# Editing an antibody Fv against a Pseudomonas toxin 44 domain protein

The starting design was an antibody Fv modelled against a bacterial toxin 44 domain-containing protein from Pseudomonas. It sat across a group of helices and a neighbouring aromatic loop.

Target sequence: MPVPKNPPGVSVESNMREAQSKKNFFSKGGTSFLFSWFYTKVRNRGAWDYKQQGGDYEAFGNLNYGACGTAAGISAEVLLRGAGWAQVRAGTGKPEYGSWWFNAPYGDDPRDQQWIKKGIEYAKFLGY

Starting design: VH: QVQLVQSGAEVKKPGSSVKVSCKASGYTFTSYMIHWVRQAPGQGLEWIGVIDPKNGETAYNQKFKGRATITADKSTSTAYMELSSLRSEDTAVYYCARLSSGPFDFEDLLDVWGQGTLVTVSS VL: QIQLTQSPSSLSASVGDRVTITCSASSSVDFLYWYQQKPGKAPKAWIYKASILASGVPSRFSGSGSGTDYTLTISSLQPEDFATYYCQQLQGGTVTFGGGTKVEIK

In silico complex, binder last:
């Protein structure tokens, strides 16, 4: 499955392996730490917020979020709703996108939701 | 400081309606969703529905769809739950509760509850 | 529509006993929560995200589990622990509570 243009030196496959490693590490100590770690990576200005490296990487950033969340063992529903929650928290939500609790697109940009779904599907295709 | 204060107990006849209020203070009302939960005497907790006060969007437990109406008034920081066509089995304590944050927040969920409003439906 | 089944529905135990309460989900959930409720009072958040104690909850309480199977454990039951405990999930855009487990003194 093709992936969008990635930043130099960055690989969604490498990031997925890191996420799976953290899933395995935290499975003994509690899943709440896994979710906190993941959010630290993907939040605004986190290490996996690739939009900060240029607007051309926004699609890759959304695909990476979906793929790595899946590799971390987070459900598709939580990932899609969480993106909406995070977008409003970052101040980039719009009223027409609704809210994370309700129906798609959960307060997120519908274009971002499409890339997240592709990332989820990609990770599942690879066996995550 | 964060509080949800509910309206007082109500006694209603079958077939009528009740509207319970839930006034929020100590936080930004429109930033947090309000859930409604009831508990019949001696029974467990039952979710009724939720509102986002920012835009008025609601969702309901299918059991109550068509009878429950949840609203919010941003100017008074107050949420409301109205239940129509009351029956004796609707006798319960009705709670409002704030959803603290979203799915990635570390210490979250229905973190602030109102004191409860007893609604008694009797002939 | 995820259903939560708590077991047992009630139990009697002595002060000092180890008590274990289970909550089983009809399908896998990412977030499971526990509430304590005493008679005549609103529920209190007790355990967040399966395993994190809410502020003020004594360290004799613990939670564990993932996927479909979750537990709340009291390592040494105290008189103030007599209450009903509910598990809860909010995944899928709805809220579901377990049926509750009433803990009573023997």
């Amino acid at each position: 499955m093709p992936v969008p243009k990635n930043p130099p030196g960055v690989s969604v496959e490498s990031n997925m392996r890191e996420a799976q490693s953290k899933k395995n590490f935290f499975s003994k100590g509690g899943t709440s730490f896994l979710f906190s770690w993941f959010y630290t990576k993907v939040r605004n200005r986190g290490a996996w917020d690739y939009k900060q490296q240029g607007g051309d990487y926004e699609a890759f950033g959304n695909l990476n979020y979906g793929a790595c969340g899946t590799a971390a063992g987070i459900s598709a529903e939580v990932l899609l709703r969480g993106a909406g929650w995070a977008q409003v928290r970052a101040g980039t939500g719009k009223p027409e996108y609704g809210s994370w609790w309700f129906n798609a697109p959960y307060g997120d940009d519908p274009r971002d939701q499409q890339w997240i779904k592709k990332g989820i599907e990609y990770a599942k295709f690879l066996g995550y | 400081q964060v509080q949800l204060v509910q309206s007082g107990a109500e006694v209603k006849k079958p077939g009528s309606s009740v509207k319970v209020s839930c006034k929020a203070s100590g936080y930004t009302f429109t930033s947090y969703m309000i859930h409604w939960v009831r508990q019949a005497p001696g029974q467990g907790l039952e979710w009724i529905g939720v509102i986002d006060p920012k835009n008025g969007e609601t969702a309901y437990n299918q059991k109550f769809k068509g009878r429950a109406t949840i609203t919010a008034d941003k100017s008074t920081s107050t949420a409301y739950m109205e239940l129509s066509s009351l029956r004796s089995e609707d006798t319960a304590v009705y709670y409002c509760a704030r959803l603290s944050s979203g799915p990635f927040d570390f210490e979250d969920l229905l973190d602030v509850w109102g004191q409860g409003t007893l609604v008694t439906v009797s002939s | 529509q995820i259903q939560l089944t708590q077991s047992p529905s009630s139990l009697s135990a002595s002060v000092g006993d180890r008590v274990t309460i289970t909550c089983s989900a009809s399908s896998s959930v990412d977030f499971l929560y526990w509430y304590q409720q005493k008679p005549g009072k609103a529920p209190k958040a007790w355990i967040y995200k399966a395993s994190i104690l809410a502020s003020g909850v004594p360290s004799r309480f613990s939670g564990s589990g993932s996927g479909t199977d979750y537990t709340l454990t009291i390592s040494s039951l105290q008189p103030e622990d007599f209450a009903t405990y509910y598990c809860q999930q909010l995944q899928g855009g709805t809220v579901t509570f377990g049926g509750g487990t009433k803990v009573e003194i023997k």

Binder residues carry the prefix H: (heavy chain) or L: (light chain), and target residues have none. Numbering is sequential along each chain. All structures and binding changes were computed by a predictive model, not measured.

In the third heavy-chain binding loop (CDR-H3), H:Phe104 lay against the helical residues Phe38, Tyr39, Val78, Gly82 and Trp85. The target loop bearing Trp100, Trp101 and Phe102 met both chains, with Trp101 surrounded by H:Met33, H:His35, H:Val50, H:Leu99, L:Leu90 and L:Val95. The light chain also formed hydrogen bonds to Ser75, Glu77 and Trp101.

## Step 1

Predicted binding worsened with the edit of L:glycine 92 to threonine. The glycine backbone had hydrogen-bonded to Glu77, and the variant could not be placed reliably. A branched side chain may have been hard to accommodate there.

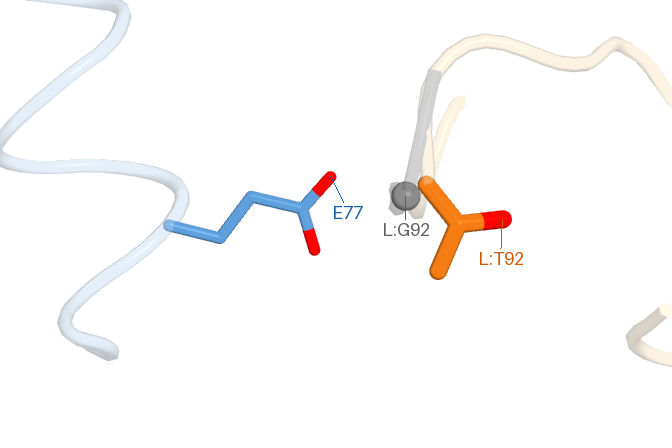
L:glycine 92 to threonine near Glu77, with the old residue in gray, the new in orange and the target in blue. Each close-up shows one of several predicted models, with close polar atoms joined by dashes; the text follows the consensus of the predictions, so the two can differ.

## Step 2

For binding to the target, H:serine 101 to aspartate was predicted to be detrimental. The serine had only grazed Trp85, Arg89 and Trp100. Although aspartate could in principle pair with Arg89, no dependable pose emerged to explain the result.

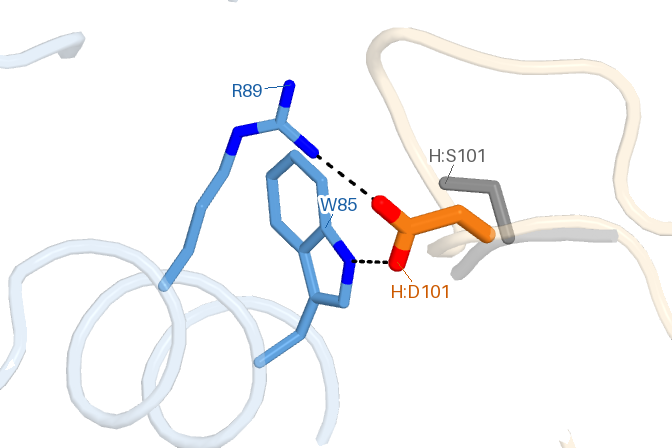
H:serine 101 to aspartate, with Trp85 and Arg89.

## Step 3

In models of the complex, the L:aspartate 30 to serine variant bound less favorably than the current lead, still the starting design. The aspartate had hydrogen-bonded to the backbone and side chain of Ser75 and rested against Val78. Serine may have been too short to do likewise, although its placement was uncertain.

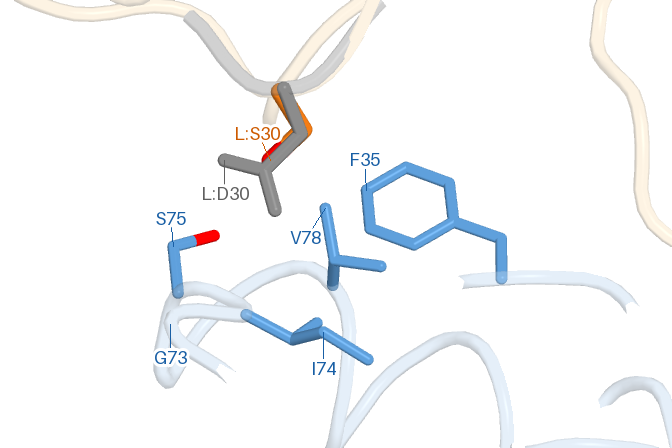
L:aspartate 30 to serine, laid onto the earlier pose, with Phe35, Ser75 and Val78.

## Step 4

With H:serine 100 changed to aspartate, the binder was expected to engage the target less readily. The serine had made no stable contact and the variant's pose was unresolved, so contacts did not explain the loss.

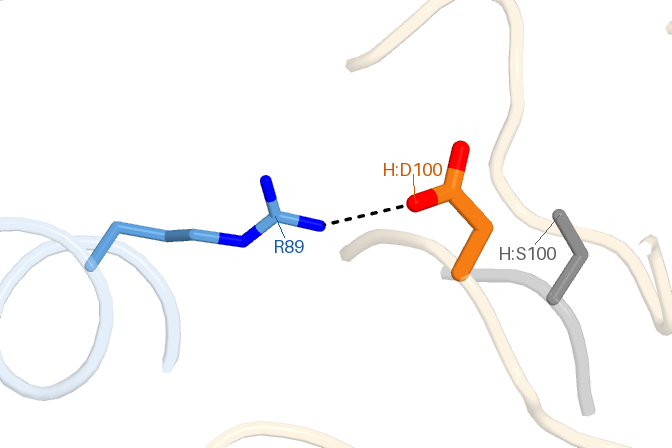
H:serine 100 to aspartate, with Arg89.

## Step 5

Four edits came together: H:methionine 33 to leucine, H:serine 101 to aspartate, H:phenylalanine 104 to tryptophan and H:phenylalanine 106 to aspartate. Relative to the current lead, they strengthened the predicted association, and all were carried forward.

H:Trp104 kept the partners of the smaller ring and also reached Phe35 and Ile74, suggesting a fuller fit to this hydrophobic surface. H:Asp101, unfavorable alone in step 2, now formed a salt bridge with Arg89 and both packed against and hydrogen-bonded to Trp85. H:Leu33 retained only Trp101 of methionine's three aromatic partners, and H:Asp106 gave up contacts with Ser32 and Ser36. The gain could not be assigned to any single edit.

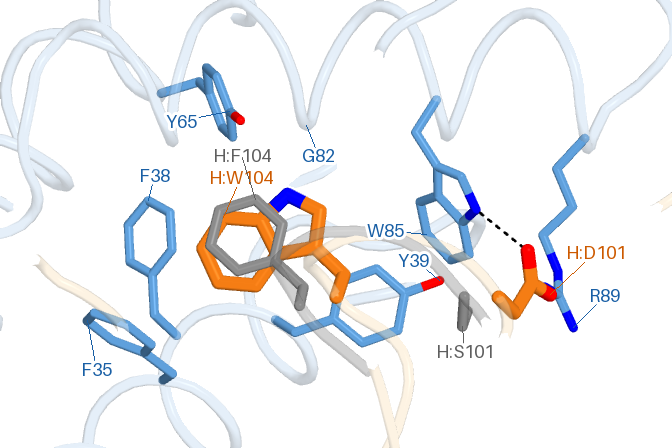
H:phenylalanine 104 to tryptophan and H:serine 101 to aspartate, with Phe35, Phe38, Tyr39, Trp85 and Arg89.

## Step 6

The edit of L:leucine 90 to asparagine amounted to a predicted improvement and was kept. Both side chains lay against Trp101, so the benefit may have been indirect. Elsewhere, H:Glu57 gained a hydrogen bond to the Ser99 backbone, while L:Asp30 lost contact with Phe35 and approached the like-charged Glu77.

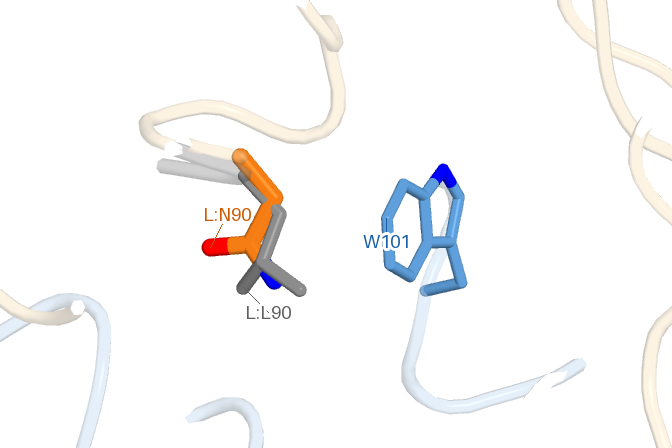
L:leucine 90 to asparagine, with Trp101.

## Step 7

This step combined H:isoleucine 51 to leucine, L:lysine 49 to threonine, L:glutamine 91 to asparagine and L:valine 95 to isoleucine. Computed binding worsened. The shorter L:Asn91 lost glutamine's hydrogen bond to Glu77, a possible cause that was not isolated. L:Thr49 packed more closely on Ser32, L:Ile95 still met Trp101, and H:Leu51 remained at the fringe of Phe102.

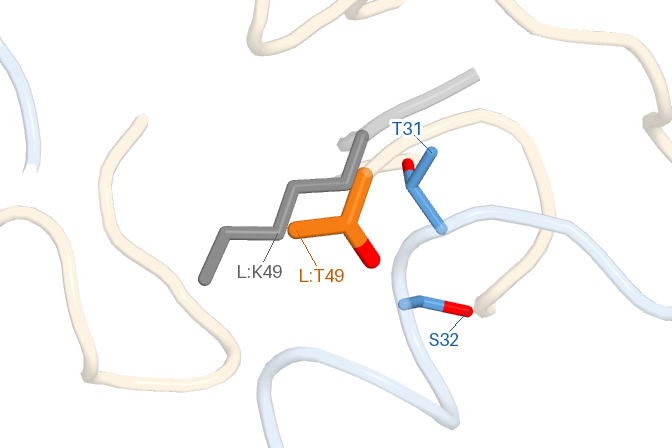
L:lysine 49 to threonine, with Thr31 and Ser32.

## Step 8

For predicted binding, H:histidine 35 to tyrosine was strongly detrimental. Histidine had been one of the residues enclosing Trp101, and the variant yielded no trustworthy pose. The larger ring plausibly crowded the space that Trp101 occupied.

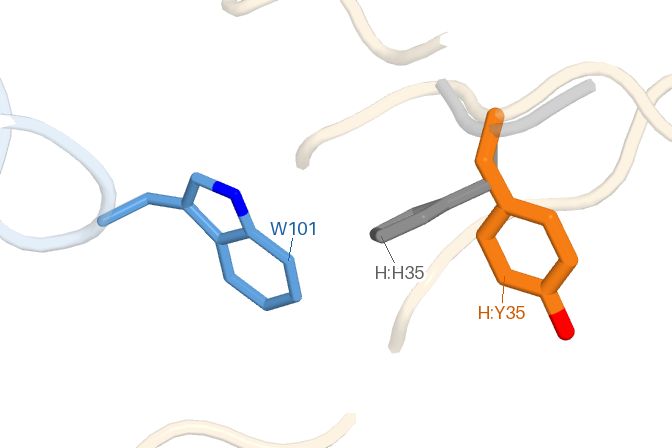
H:histidine 35 to tyrosine, with Trp101.

## Step 9

Three reversions, H:aspartate 101 to serine, H:tryptophan 104 to phenylalanine and H:aspartate 106 to phenylalanine, accompanied L:asparagine 90 to aspartate. The modelled variant bound less favorably than the current lead.

H:Phe104 kept only Tyr39 from tryptophan's broad footprint, and H:Ser101 lost the bonds to Trp85 and Arg89. H:Phe106 found no lasting partner, while L:Asp90 put a charge against Trp101. The reduced packing was a likely contributor, though the effects could not be separated.

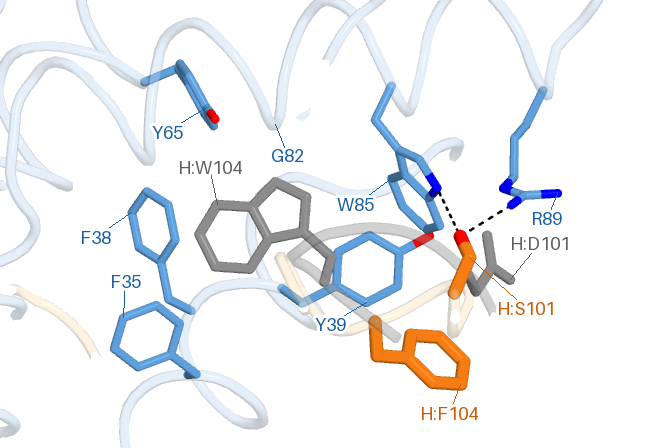
H:tryptophan 104 to phenylalanine and H:aspartate 101 to serine, with Phe35, Phe38, Tyr39, Trp85 and Arg89.

## Step 10

With H:aspartate 105 changed to tyrosine, the binder was predicted to engage the target much as before. Aspartate had only brushed Trp85, whereas tyrosine lay against both Tyr39 and Trp85. The added aromatic contact brought no clear advantage and was not kept.

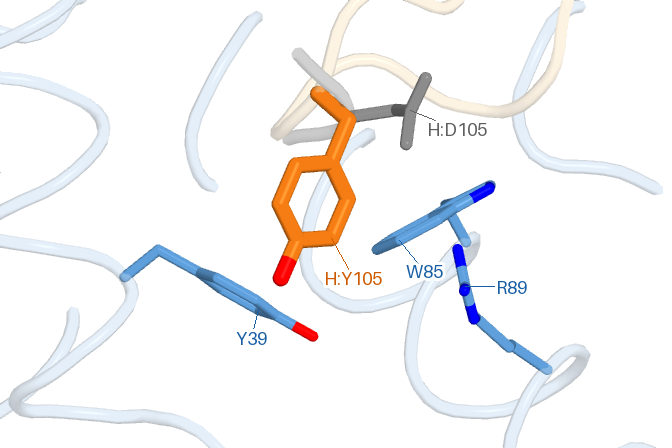
H:aspartate 105 to tyrosine, with Tyr39, Trp85 and Arg89.

## Step 11

Relative to the current lead, H:tryptophan 104 to isoleucine weakened the computed association. Isoleucine retained Tyr39 and Gly82 but lost Phe35, Phe38, Tyr65, Ile74, Val78 and Trp85. This single edit suggested that the broad indole ring spanned the helices in a way that a compact aliphatic group could not.

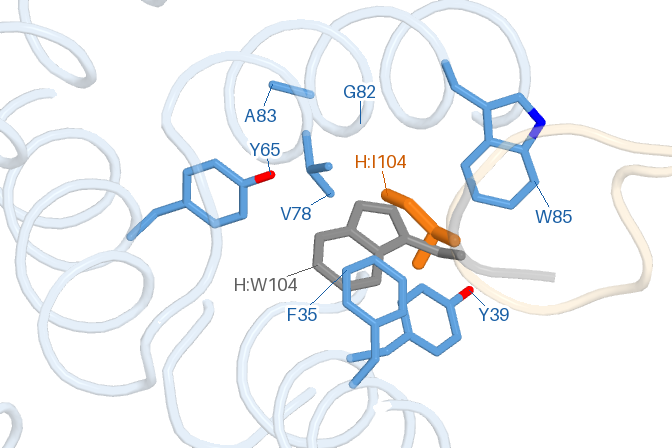
H:tryptophan 104 to isoleucine, with Phe35, Tyr39, Tyr65, Val78, Gly82 and Trp85.

## Step 12

The edit of H:aspartate 101 to isoleucine was a neutral change in the predictions, and aspartate stayed. Isoleucine exchanged the Arg89 salt bridge and Trp85 contacts for packing against Trp101, while H:Leu99 lost touch with Trp100 and Trp101. Either the polar bonds contributed little or the new packing offset their loss.

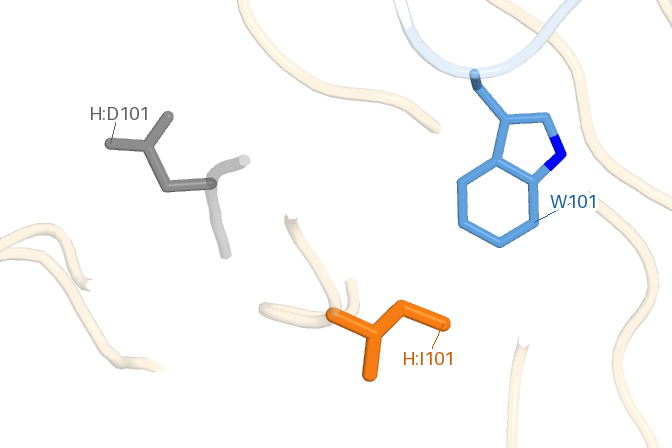
H:aspartate 101 to isoleucine near Trp101, with the old binder laid onto the new pose.

## Step 13

Predicted binding worsened sharply with L:glycine 92 to aspartate. The backbone hydrogen bond to Glu77 disappeared, as did the one from L:Gln91, and the aspartate made only glancing contact with Arg81. Repulsion from Glu77 may have contributed, but uncharged threonine had also fared poorly, pointing to a need for glycine's small size or backbone freedom.

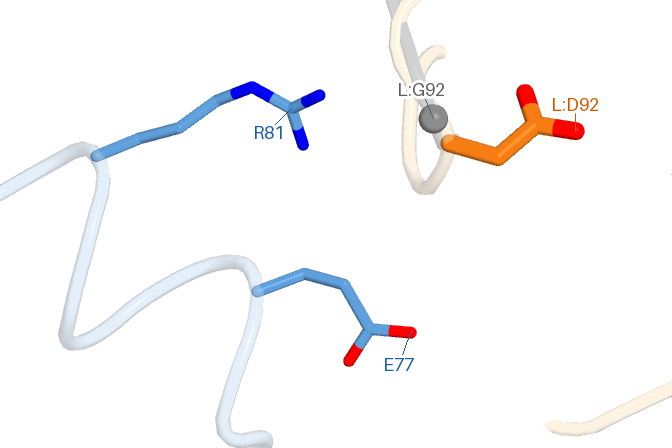
L:glycine 92 to aspartate, with Glu77 and Arg81.

## Step 14

For modelled binding, L:glutamine 91 to arginine was neutral, and it was not adopted. Arginine lost the hydrogen bond to Glu77 and only skimmed that residue and Ser75. The bond therefore appeared dispensable, making its loss a doubtful sole explanation for step 7.

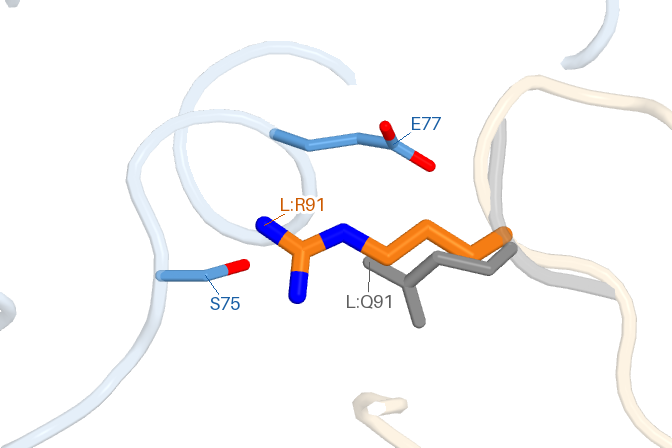
L:glutamine 91 to arginine, with Ser75 and Glu77.

## Step 15

In the computed complex, the H:glutamate 57 to tyrosine variant bound about as favorably as the current lead, which was retained. Tyrosine traded a hydrogen bond to the backbone of Ser99 for one to that of Pro95, kept Phe102 and added Gly98. The two arrangements seemed roughly equivalent.

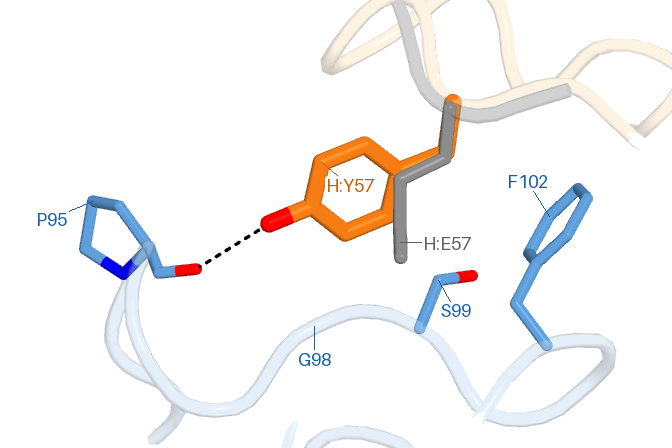
H:glutamate 57 to tyrosine, with Pro95, Gly98, Ser99 and Phe102.

## Step 16

With H:leucine 110 changed to isoleucine, the binder was predicted to engage the target more readily, and the edit was kept. Neither residue made persistent contact with the target. However, H:Asp101 replaced H:Leu99 against Trp100 and Trp101 and lost its hydrogen bond to Trp85, while H:Asp52 gained packing on Ser99. The altered branching may have acted by reshaping CDR-H3.

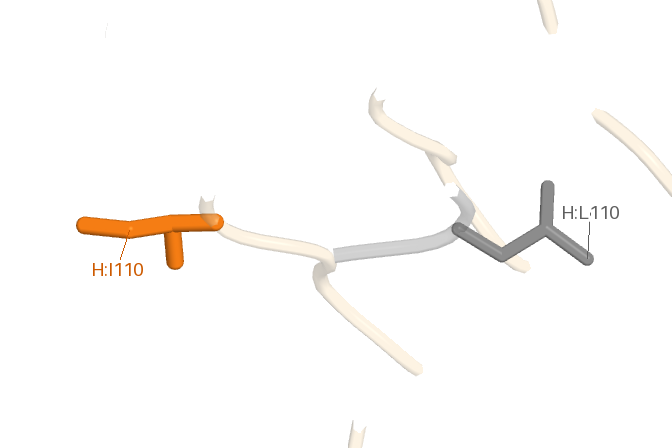
H:leucine 110 to isoleucine, with the old binder laid onto the new pose.

## The final design and what the target favored

Final design: VH: QVQLVQSGAEVKKPGSSVKVSCKASGYTFTSYLIHWVRQAPGQGLEWIGVIDPKNGETAYNQKFKGRATITADKSTSTAYMELSSLRSEDTAVYYCARLSDGPWDDEDLIDVWGQGTLVTVSS VL: QIQLTQSPSSLSASVGDRVTITCSASSSVDFLYWYQQKPGKAPKAWIYKASILASGVPSRFSGSGSGTDYTLTISSLQPEDFATYYCQQNQGGTVTFGGGTKVEIK

Step 16 gave the best design, which had a confidently modelled interface and was predicted to bind far better than the start. It carried H:Leu33, H:Asp101, H:Trp104, H:Asp106, H:Ile110 and L:Asn90.

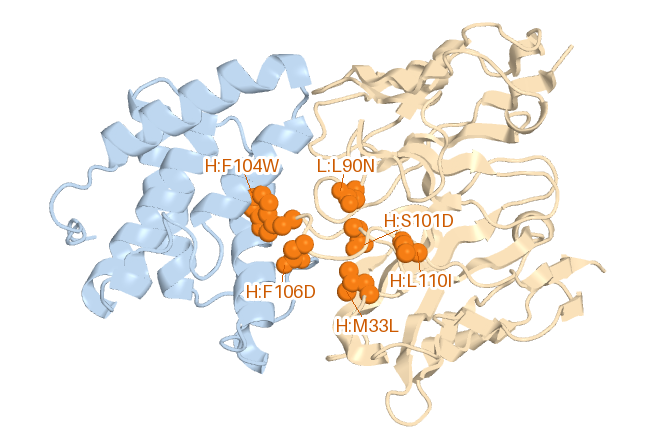
The final complex, with the target in pale blue, the binder in pale orange and the side chains that differ from the start as orange spheres.

The predictions favored two hydrophobic anchors. One was a large aromatic side chain, H:Trp104, spread over the surface formed by Phe35, Phe38, Tyr39, Tyr65, Ile74, Val78, Gly82 and Trp85. The other was a cradle for the target's Trp101, built from the modestly sized H:Leu33, H:His35, H:Val50, L:Asn90 and L:Val95. Beside these, they favored L:Asp30 bonded to Ser75 and the backbone of L:Gly92 bonded to Glu77.

H:Glu57, H:Asp101, H:Asp105 and L:Gln91 each tolerated a quite different side chain without clear gain, whereas H:Ile110 mattered without touching the target. The predictions argued against shrinking H:Trp104, enlarging H:His35, shortening L:Asp30, placing an acid at H:Ser100 or adding a side chain at L:Gly92.